Nanobody variants against subunit D of tungsten formylmethanofuran dehydrogenase

Target sequence: MGEMEELLIVTYRGIFQEVEEALGIYSDSYREESALLFLDRGDALGRKIQADSPVLLETATGKVVVVAKVSEEPHPGIGFMPRSPWSAQLLPAEAGEGGLLQMKRFQARVGSAGEAVTTIEEIGERIRGP

Starting nanobody (VHH) sequence: QVQLQESGGGLVQPGGSLRLSCAASGYIGSDDTMNWVRQAPGEGREWVSGIEVDTGDTYYADSVKGRFTIARDNVKNTLYLLMDSLKSDDTAVYYCARFALGSGGRPVKTYWGQGTQVTVSS

Predicted structure:
Amino acid sequence: MGEMEELLIVTYRGIFQEVEEALGIYSDSYREESALLFLDRGDALGRKIQADSPVLLETATGKVVVVAKVSEEPHPGIGFMPRSPWSAQLLPAEAGEGGLLQMKRFQARVGSAGEAVTTIEEIGERIRGP
Amino acid sequence: QVQLQESGGGLVQPGGSLRLSCAASGYIGSDDTMNWVRQAPGEGREWVSGIEVDTGDTYYADSVKGRFTIARDNVKNTLYLLMDSLKSDDTAVYYCARFALGSGGRPVKTYWGQGTQVTVSS
Repeated sequence: MGEMEELLIVTYRGIFQEVEEALGIYSDSYREESALLFLDRGDALGRKIQADSPVLLETATGKVVVVAKVSEEPHPGIGFMPRSPWSAQLLPAEAGEGGLLQMKRFQARVGSAGEAVTTIEEIGERIRGP
Repeated sequence: QVQLQESGGGLVQPGGSLRLSCAASGYIGSDDTMNWVRQAPGEGREWVSGIEVDTGDTYYADSVKGRFTIARDNVKNTLYLLMDSLKSDDTAVYYCARFALGSGGRPVKTYWGQGTQVTVSS
């Protein structure tokens, strides 16, 4: 059973993701470049997270399921995540003005997911509300 | 390439203070983070603190908040960890580490120093 412990998340701007964003955010290729979390091997093992499996991230603001990748280089305590609609689900609403720039890094609880990767359509419905 | 060299470790009593230094040579990218990571005997590596190269924003593990301060001197290209109110649980080898982001979200590249021993004991 995986353990939901906090991890510092660093977001970054992906070049391939930016290209895919220009072509449309509803595409499979945009999701494949955006809905990702790169984990240190030890952090993944300690949480029983396998490469290419669904992973849940949770903050006080919200939660999202993305695909775990296991990095070749060690970076214990820090996970890397593309800046995207997926990572935005984890950010406080009040950080929205300058917050996305300020929220390059944030703490999240991270563990294996029992659910499928969150779809861009689900994210859209969360923004619009019920 | 980048070389990282830690110094300043030693033996201190509980409640004591210590300043660690990490001299960096070579390129440090603006998107990189500079970090302190520690490893106690028989344990995995534990991230302690990090500083963002471009903004100077600092981050701390809960276990050290309020006691440790990370700082960077851009002119000397030196990373510091000021450690106050030391406890026996802080005993570990402390590593300076640069975590660099790959272009286009490719795999992270990391660079590590050799480590400096901090021992907190009566």

The target is subunit D of tungsten formylmethanofuran dehydrogenase from Methanotrichaceae, or possibly one domain of it. The site centres on a hydrophobic patch of strand residues, including L8, Y12, I78 and F80, beside a loop running from S71 to G77. Its charged residues include E73, K104 and R105. The starting nanobody covers it with all three CDR loops and part of the framework.

All structures and binding outcomes here are computed predictions, and none has been measured in an experiment. Residues are numbered sequentially along each chain, without an antibody numbering scheme. Each mutant is built on and compared with the current lead, initially the starting nanobody.

1. What happens when D32->N removes a negative charge from CDR1? Predicted binding is reduced, and the starting nanobody remains the current lead. Binder D32 only grazes target R105, yet the mutant cannot be placed reliably on the target. So faint a contact does not explain the loss.

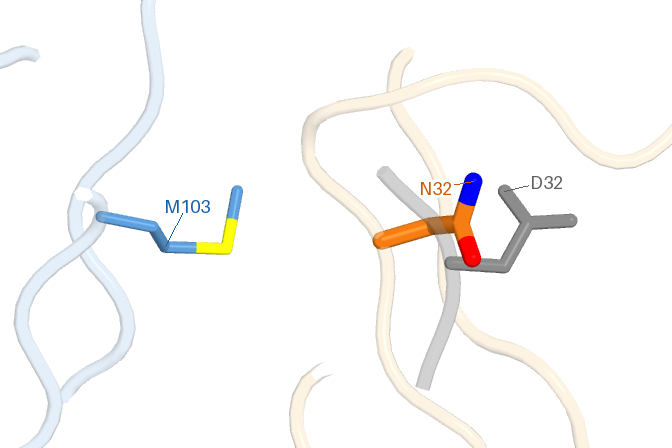
The D32->N substitution, with the old side chain in gray, the new one in orange and target M103 in blue. Only one of the repeated predictions is pictured each time, with dashes for its possible hydrogen bonds; the discussion ignores those that don't recur across predictions.

2. How does G105->R in CDR3 fare? Predicted binding is much stronger, and this mutant becomes the current lead. The glycine only brushes target Y12 and G14, whereas the arginine forms a salt bridge with target E33, on a helix. The pose also shifts: binder W47 meets target P76, binder R106 pairs with target E72, and binder P107 settles against target Y12. The gain probably reflects both the new charge pair and this wider adjustment.

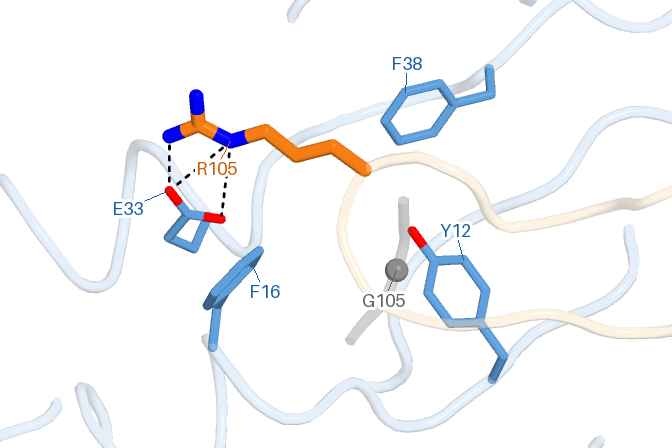
Binder G105->R with target Y12, F16, E33 and F38.

3. What does P107->V do in the same loop? Computed binding goes down sharply, so the proline stays. It nestles among target Y12, F38 and F80, while the valine mutant has no dependable binding position. Proline rings sit well against aromatic faces and restrict the backbone, and valine may reproduce neither effect.

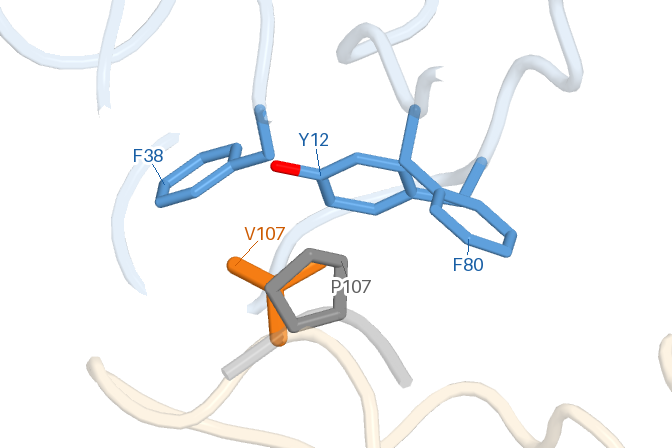
Binder P107->V with target Y12, F38 and F80.

4. What comes of L101->Y, which puts an aromatic ring into CDR3? Predicted binding is far weaker, and leucine is kept. The leucine lies against target Y12 and F80, and tyrosine touches both and adds V10. Elsewhere, binder W47 gains target L8 and binder Y59 gains target R105, but binder V37, R45 and P107 lose target P76, P74 and F80, respectively. The larger ring seems to win local contact at the expense of the overall fit.

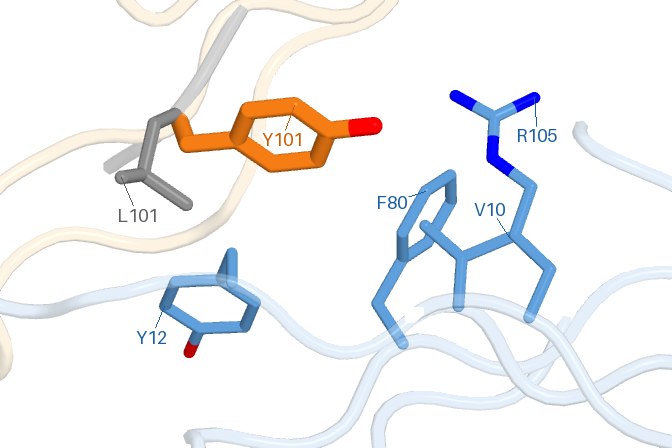
Binder L101->Y with target V10, Y12, F80 and R105, the old binder laid onto the new pose.

5. What if the binder's R105->E reverses a charge in CDR3? The substitution is predicted to diminish binding and is not carried forward. The salt bridge to target E33 disappears, and the glutamate rests against target F16. Binder R45 also loses target P74, and binder T110 loses its backbone hydrogen bond to target E73. A positive side chain appears to suit this acidic neighbourhood better.

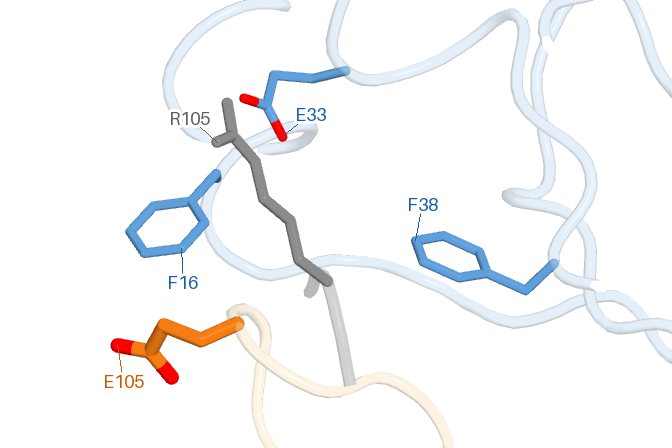
Binder R105->E with target F16, E33 and F38.

6. How do E52->Q in CDR2 and L101->V and P107->L in CDR3 behave together? Predicted binding is greatly reduced, and none is kept. In the current lead, binder E52 forms a salt bridge with target R105, while binder L101 and P107 cover the aromatic patch around target Y12 and F80. The mutant yields no trustworthy complex. Losing the proline is a plausible cause, given mutant 3, but the effects cannot be separated here.

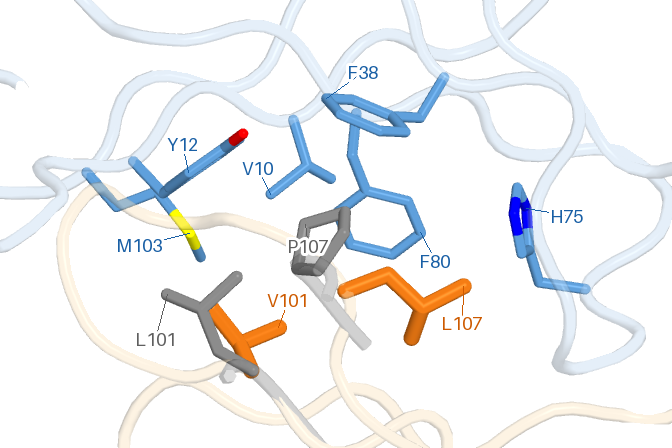
Binder P107->L and L101->V, laid onto the earlier design's pose, with target V10, Y12, F38, H75 and F80.

7. What is the effect of D31->M in CDR1 with L101->V and R106->K in CDR3? Computed binding goes down, so the current lead stands. Binder M31 keeps the backbone hydrogen bond to target R105 and adds contact with target K104, and binder K106 preserves the salt bridge to target E72. The shorter V101 holds target Y12 but loses F80, and binder R45 slips off target P74. Thinner packing may contribute, though no single substitution can be blamed.

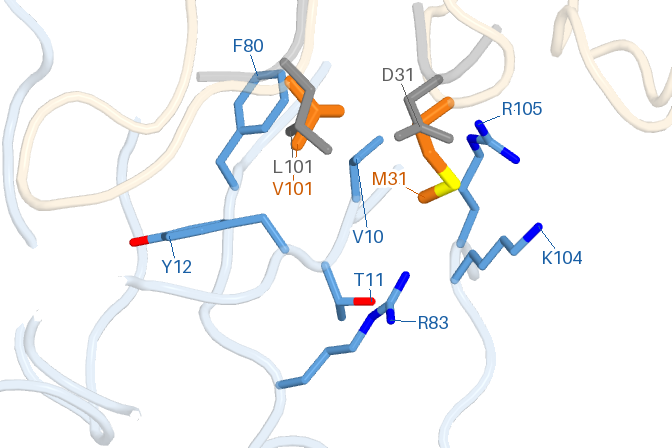
Binder L101->V and D31->M with target residues including Y12, F80, K104 and R105.

8. What about T33->M and N35->F in CDR1, combined with F99->Y in CDR3? Predicted binding is much weaker, and the set is dropped. Binder T33 skims target I78 and R105, binder N35 skims I78, and binder F99 sits against target H75 and I78. The mutant's placement is too uncertain to show new contacts. Enlarging three side chains around target I78 may crowd it, but this says little about any one of them.

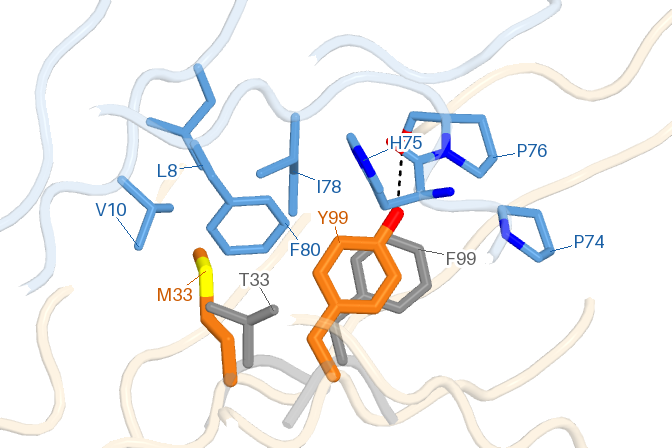
Binder F99->Y and T33->M with target residues including L8, H75, P76, I78 and F80.

9. Where do D32->R, Y59->R and F99->G, one in each CDR, take the design? Computed binding falls steeply, leaving the current lead in place. Beforehand, binder D32 lightly touches target R105, binder Y59 leans on target L8, and binder F99 covers target H75 and I78. Afterwards, no convincing arrangement emerges. Stripping aromatic rings from the interface could be responsible, as could bringing positive charge near target R105.

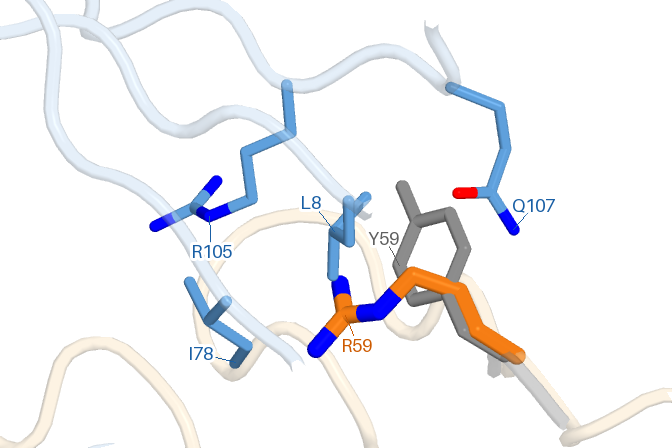
Binder Y59->R, laid onto the earlier design's pose, with target L8, I78, R105 and Q107.

10. How does the interface respond to V108->L in CDR3? Predicted binding is reduced by a wide margin, so valine is retained. It fits against target H75 and F80, while the leucine mutant has no well-defined position on the target. Leucine is longer and branches farther from the backbone, which suggests that shape matters here as well as hydrophobicity.

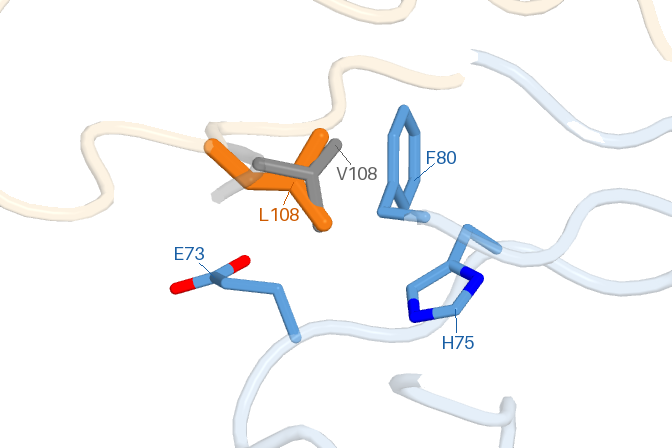
Binder V108->L with target E73, H75 and F80.

11. And how does it respond to V108->I? Predicted binding is weaker, and valine again stays. Isoleucine keeps target H75 and F80 and reaches F38, but neighbouring binder P107 loses target F80. Sharing valine's branching may explain why it costs less than leucine, while its extra carbon may still crowd the proline.

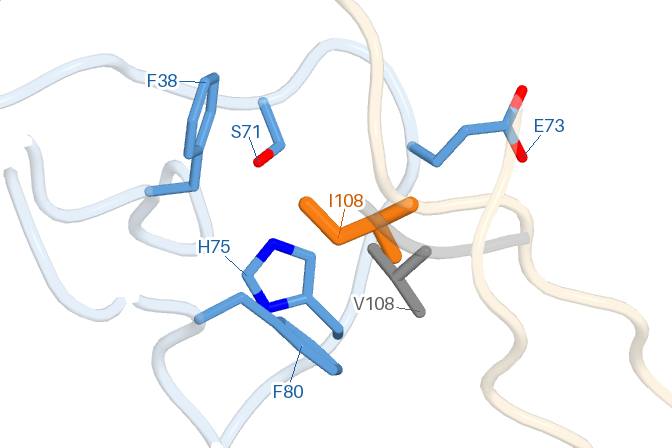
Binder V108->I with target F38, S71, E73, H75 and F80.

12. What follows when E52->A shortens a CDR2 side chain? Predicted binding is improved, making this the current lead. Alanine gives up the salt bridge to target R105 but still touches that residue. Binder Y59 now lies against target R105 too, while binder R45 loses target P74. The small side chain may leave room for the tyrosine to meet the arginine, and the salt bridge may not have repaid the cost of drawing glutamate out of water.

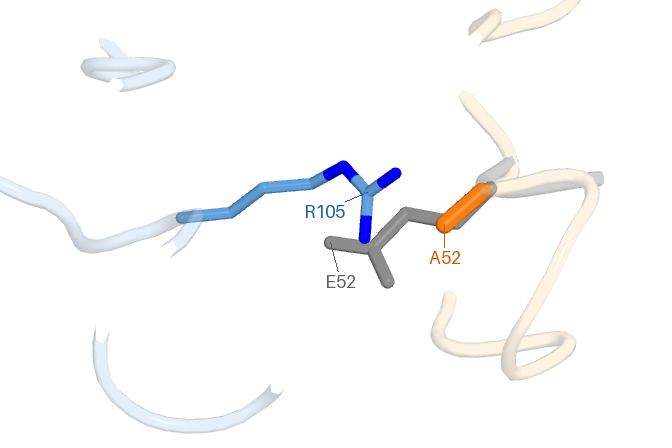
Binder E52->A with target R105.

13. What results from D57->T in CDR2 with F99->Y and S103->R in CDR3? The trio is predicted to boost binding, and all three enter the current lead. Binder Y99 keeps target H75 and I78, adds F80 and hydrogen bonds to the P76 backbone. Where serine had no lasting contact, binder R103 forms a salt bridge with target E18, a hydrogen bond to the target R13 backbone and a backbone-to-backbone hydrogen bond with target I15. Binder T33 also settles on target I78. Position 57 has no consistent partner before or after, so Y99 and R103 are the likelier contributors, though neither is tested alone.

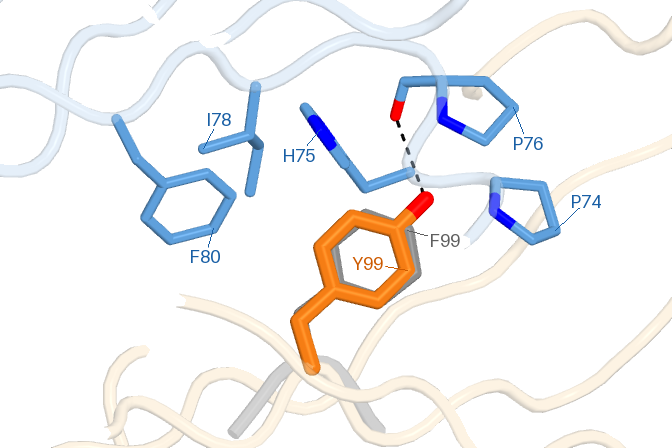
Binder F99->Y with target P74, H75, P76, I78 and F80.

14. How does CDR3 take Y99->F, L101->Y and G102->D together? Computed binding drops heavily, and the current lead is retained. The mutant cannot be positioned with any certainty. Phenylalanine lacks the hydroxyl that likely bonds to the target P76 backbone, and aspartate adds charge where glycine just reached target Y12. L101->Y, at the contact with target Y12 and F80, was costly alone in mutant 4, making it a reasonable suspect without clearing the others.

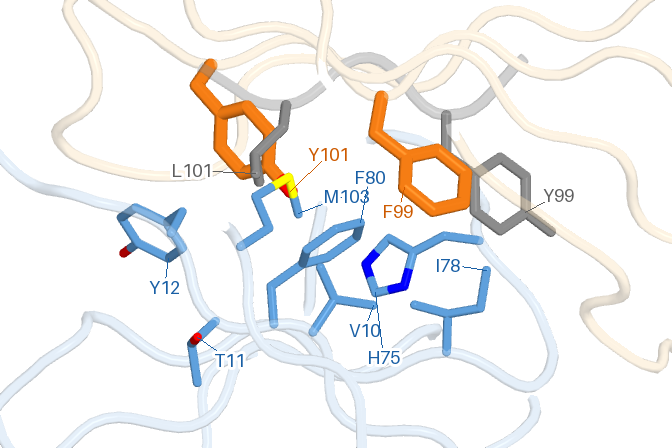
Binder L101->Y and Y99->F with target residues including V10, Y12, H75, I78 and F80.

15. What does L101->V do by itself? Predicted binding is essentially unchanged, and the current lead keeps its leucine. Valine touches target Y12 and F80 as leucine does, so a smaller aliphatic side chain seems sufficient. This hints that the other substitutions drove the losses in mutants 6 and 7, although those were built on an earlier lead.

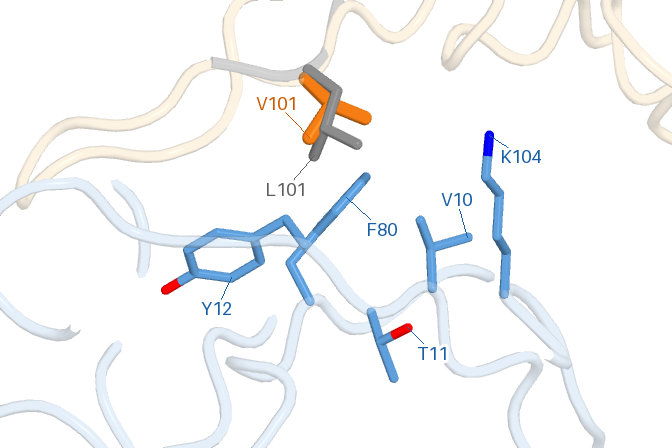
Binder L101->V with target V10, T11, Y12, F80 and K104.

The best design overall is mutant 13, which carries E52->A, D57->T, F99->Y, S103->R and G105->R. Its predicted binding is far stronger than that of the starting nanobody, and its interface is modelled with confidence.

Final sequence: QVQLQESGGGLVQPGGSLRLSCAASGYIGSDDTMNWVRQAPGEGREWVSGIAVDTGTTYYADSVKGRFTIARDNVKNTLYLLMDSLKSDDTAVYYCARYALGRGRRPVKTYWGQGTQVTVSS

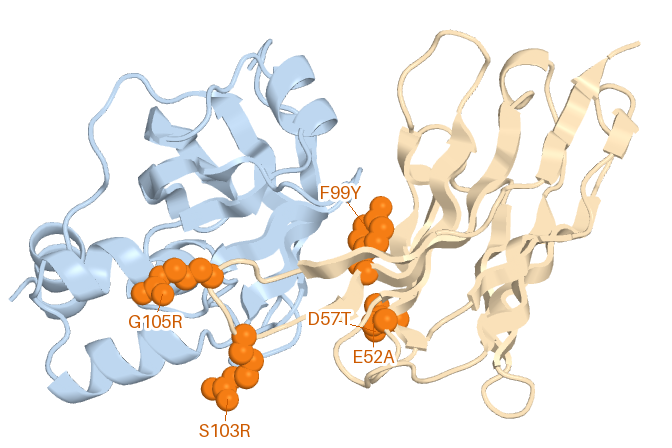
The whole final complex, with the target in pale blue, the binder in pale orange and the side chains that differ from the start as orange spheres.

What, then, does this target want from a binder? The predictions favor a closely fitted CDR3 over the hydrophobic patch. That means leucine or valine at binder 101 against target Y12 and F80, proline at 107 against target Y12 and F38, and valine at 108 against target H75 and F80. An aromatic ring at binder 99 covers target H75 and I78, with tyrosine also bonding to the P76 backbone. Framework residues V37, W47 and W112 gather around target P76, and binder T110 hydrogen bonds to the same loop.

Around this core, the predictions favor positive side chains facing the target's acids: binder R103, R105, R106 and K109 pair with target E18, E33, E72 and E73, respectively, with the clearest evidence for binder R105. Binder D31 and D54 complement the basic patch of target K104 and R105, yet at nearby binder 52 alanine is preferred to glutamate.

The predictions argue against tyrosine at 101, glutamate at 105, replacing the proline at 107 and enlarging the valine at 108. Less certainly, they also disfavor adding bulk at 33 and 35 or removing the rings at 59 and 99, which are changed only in combination.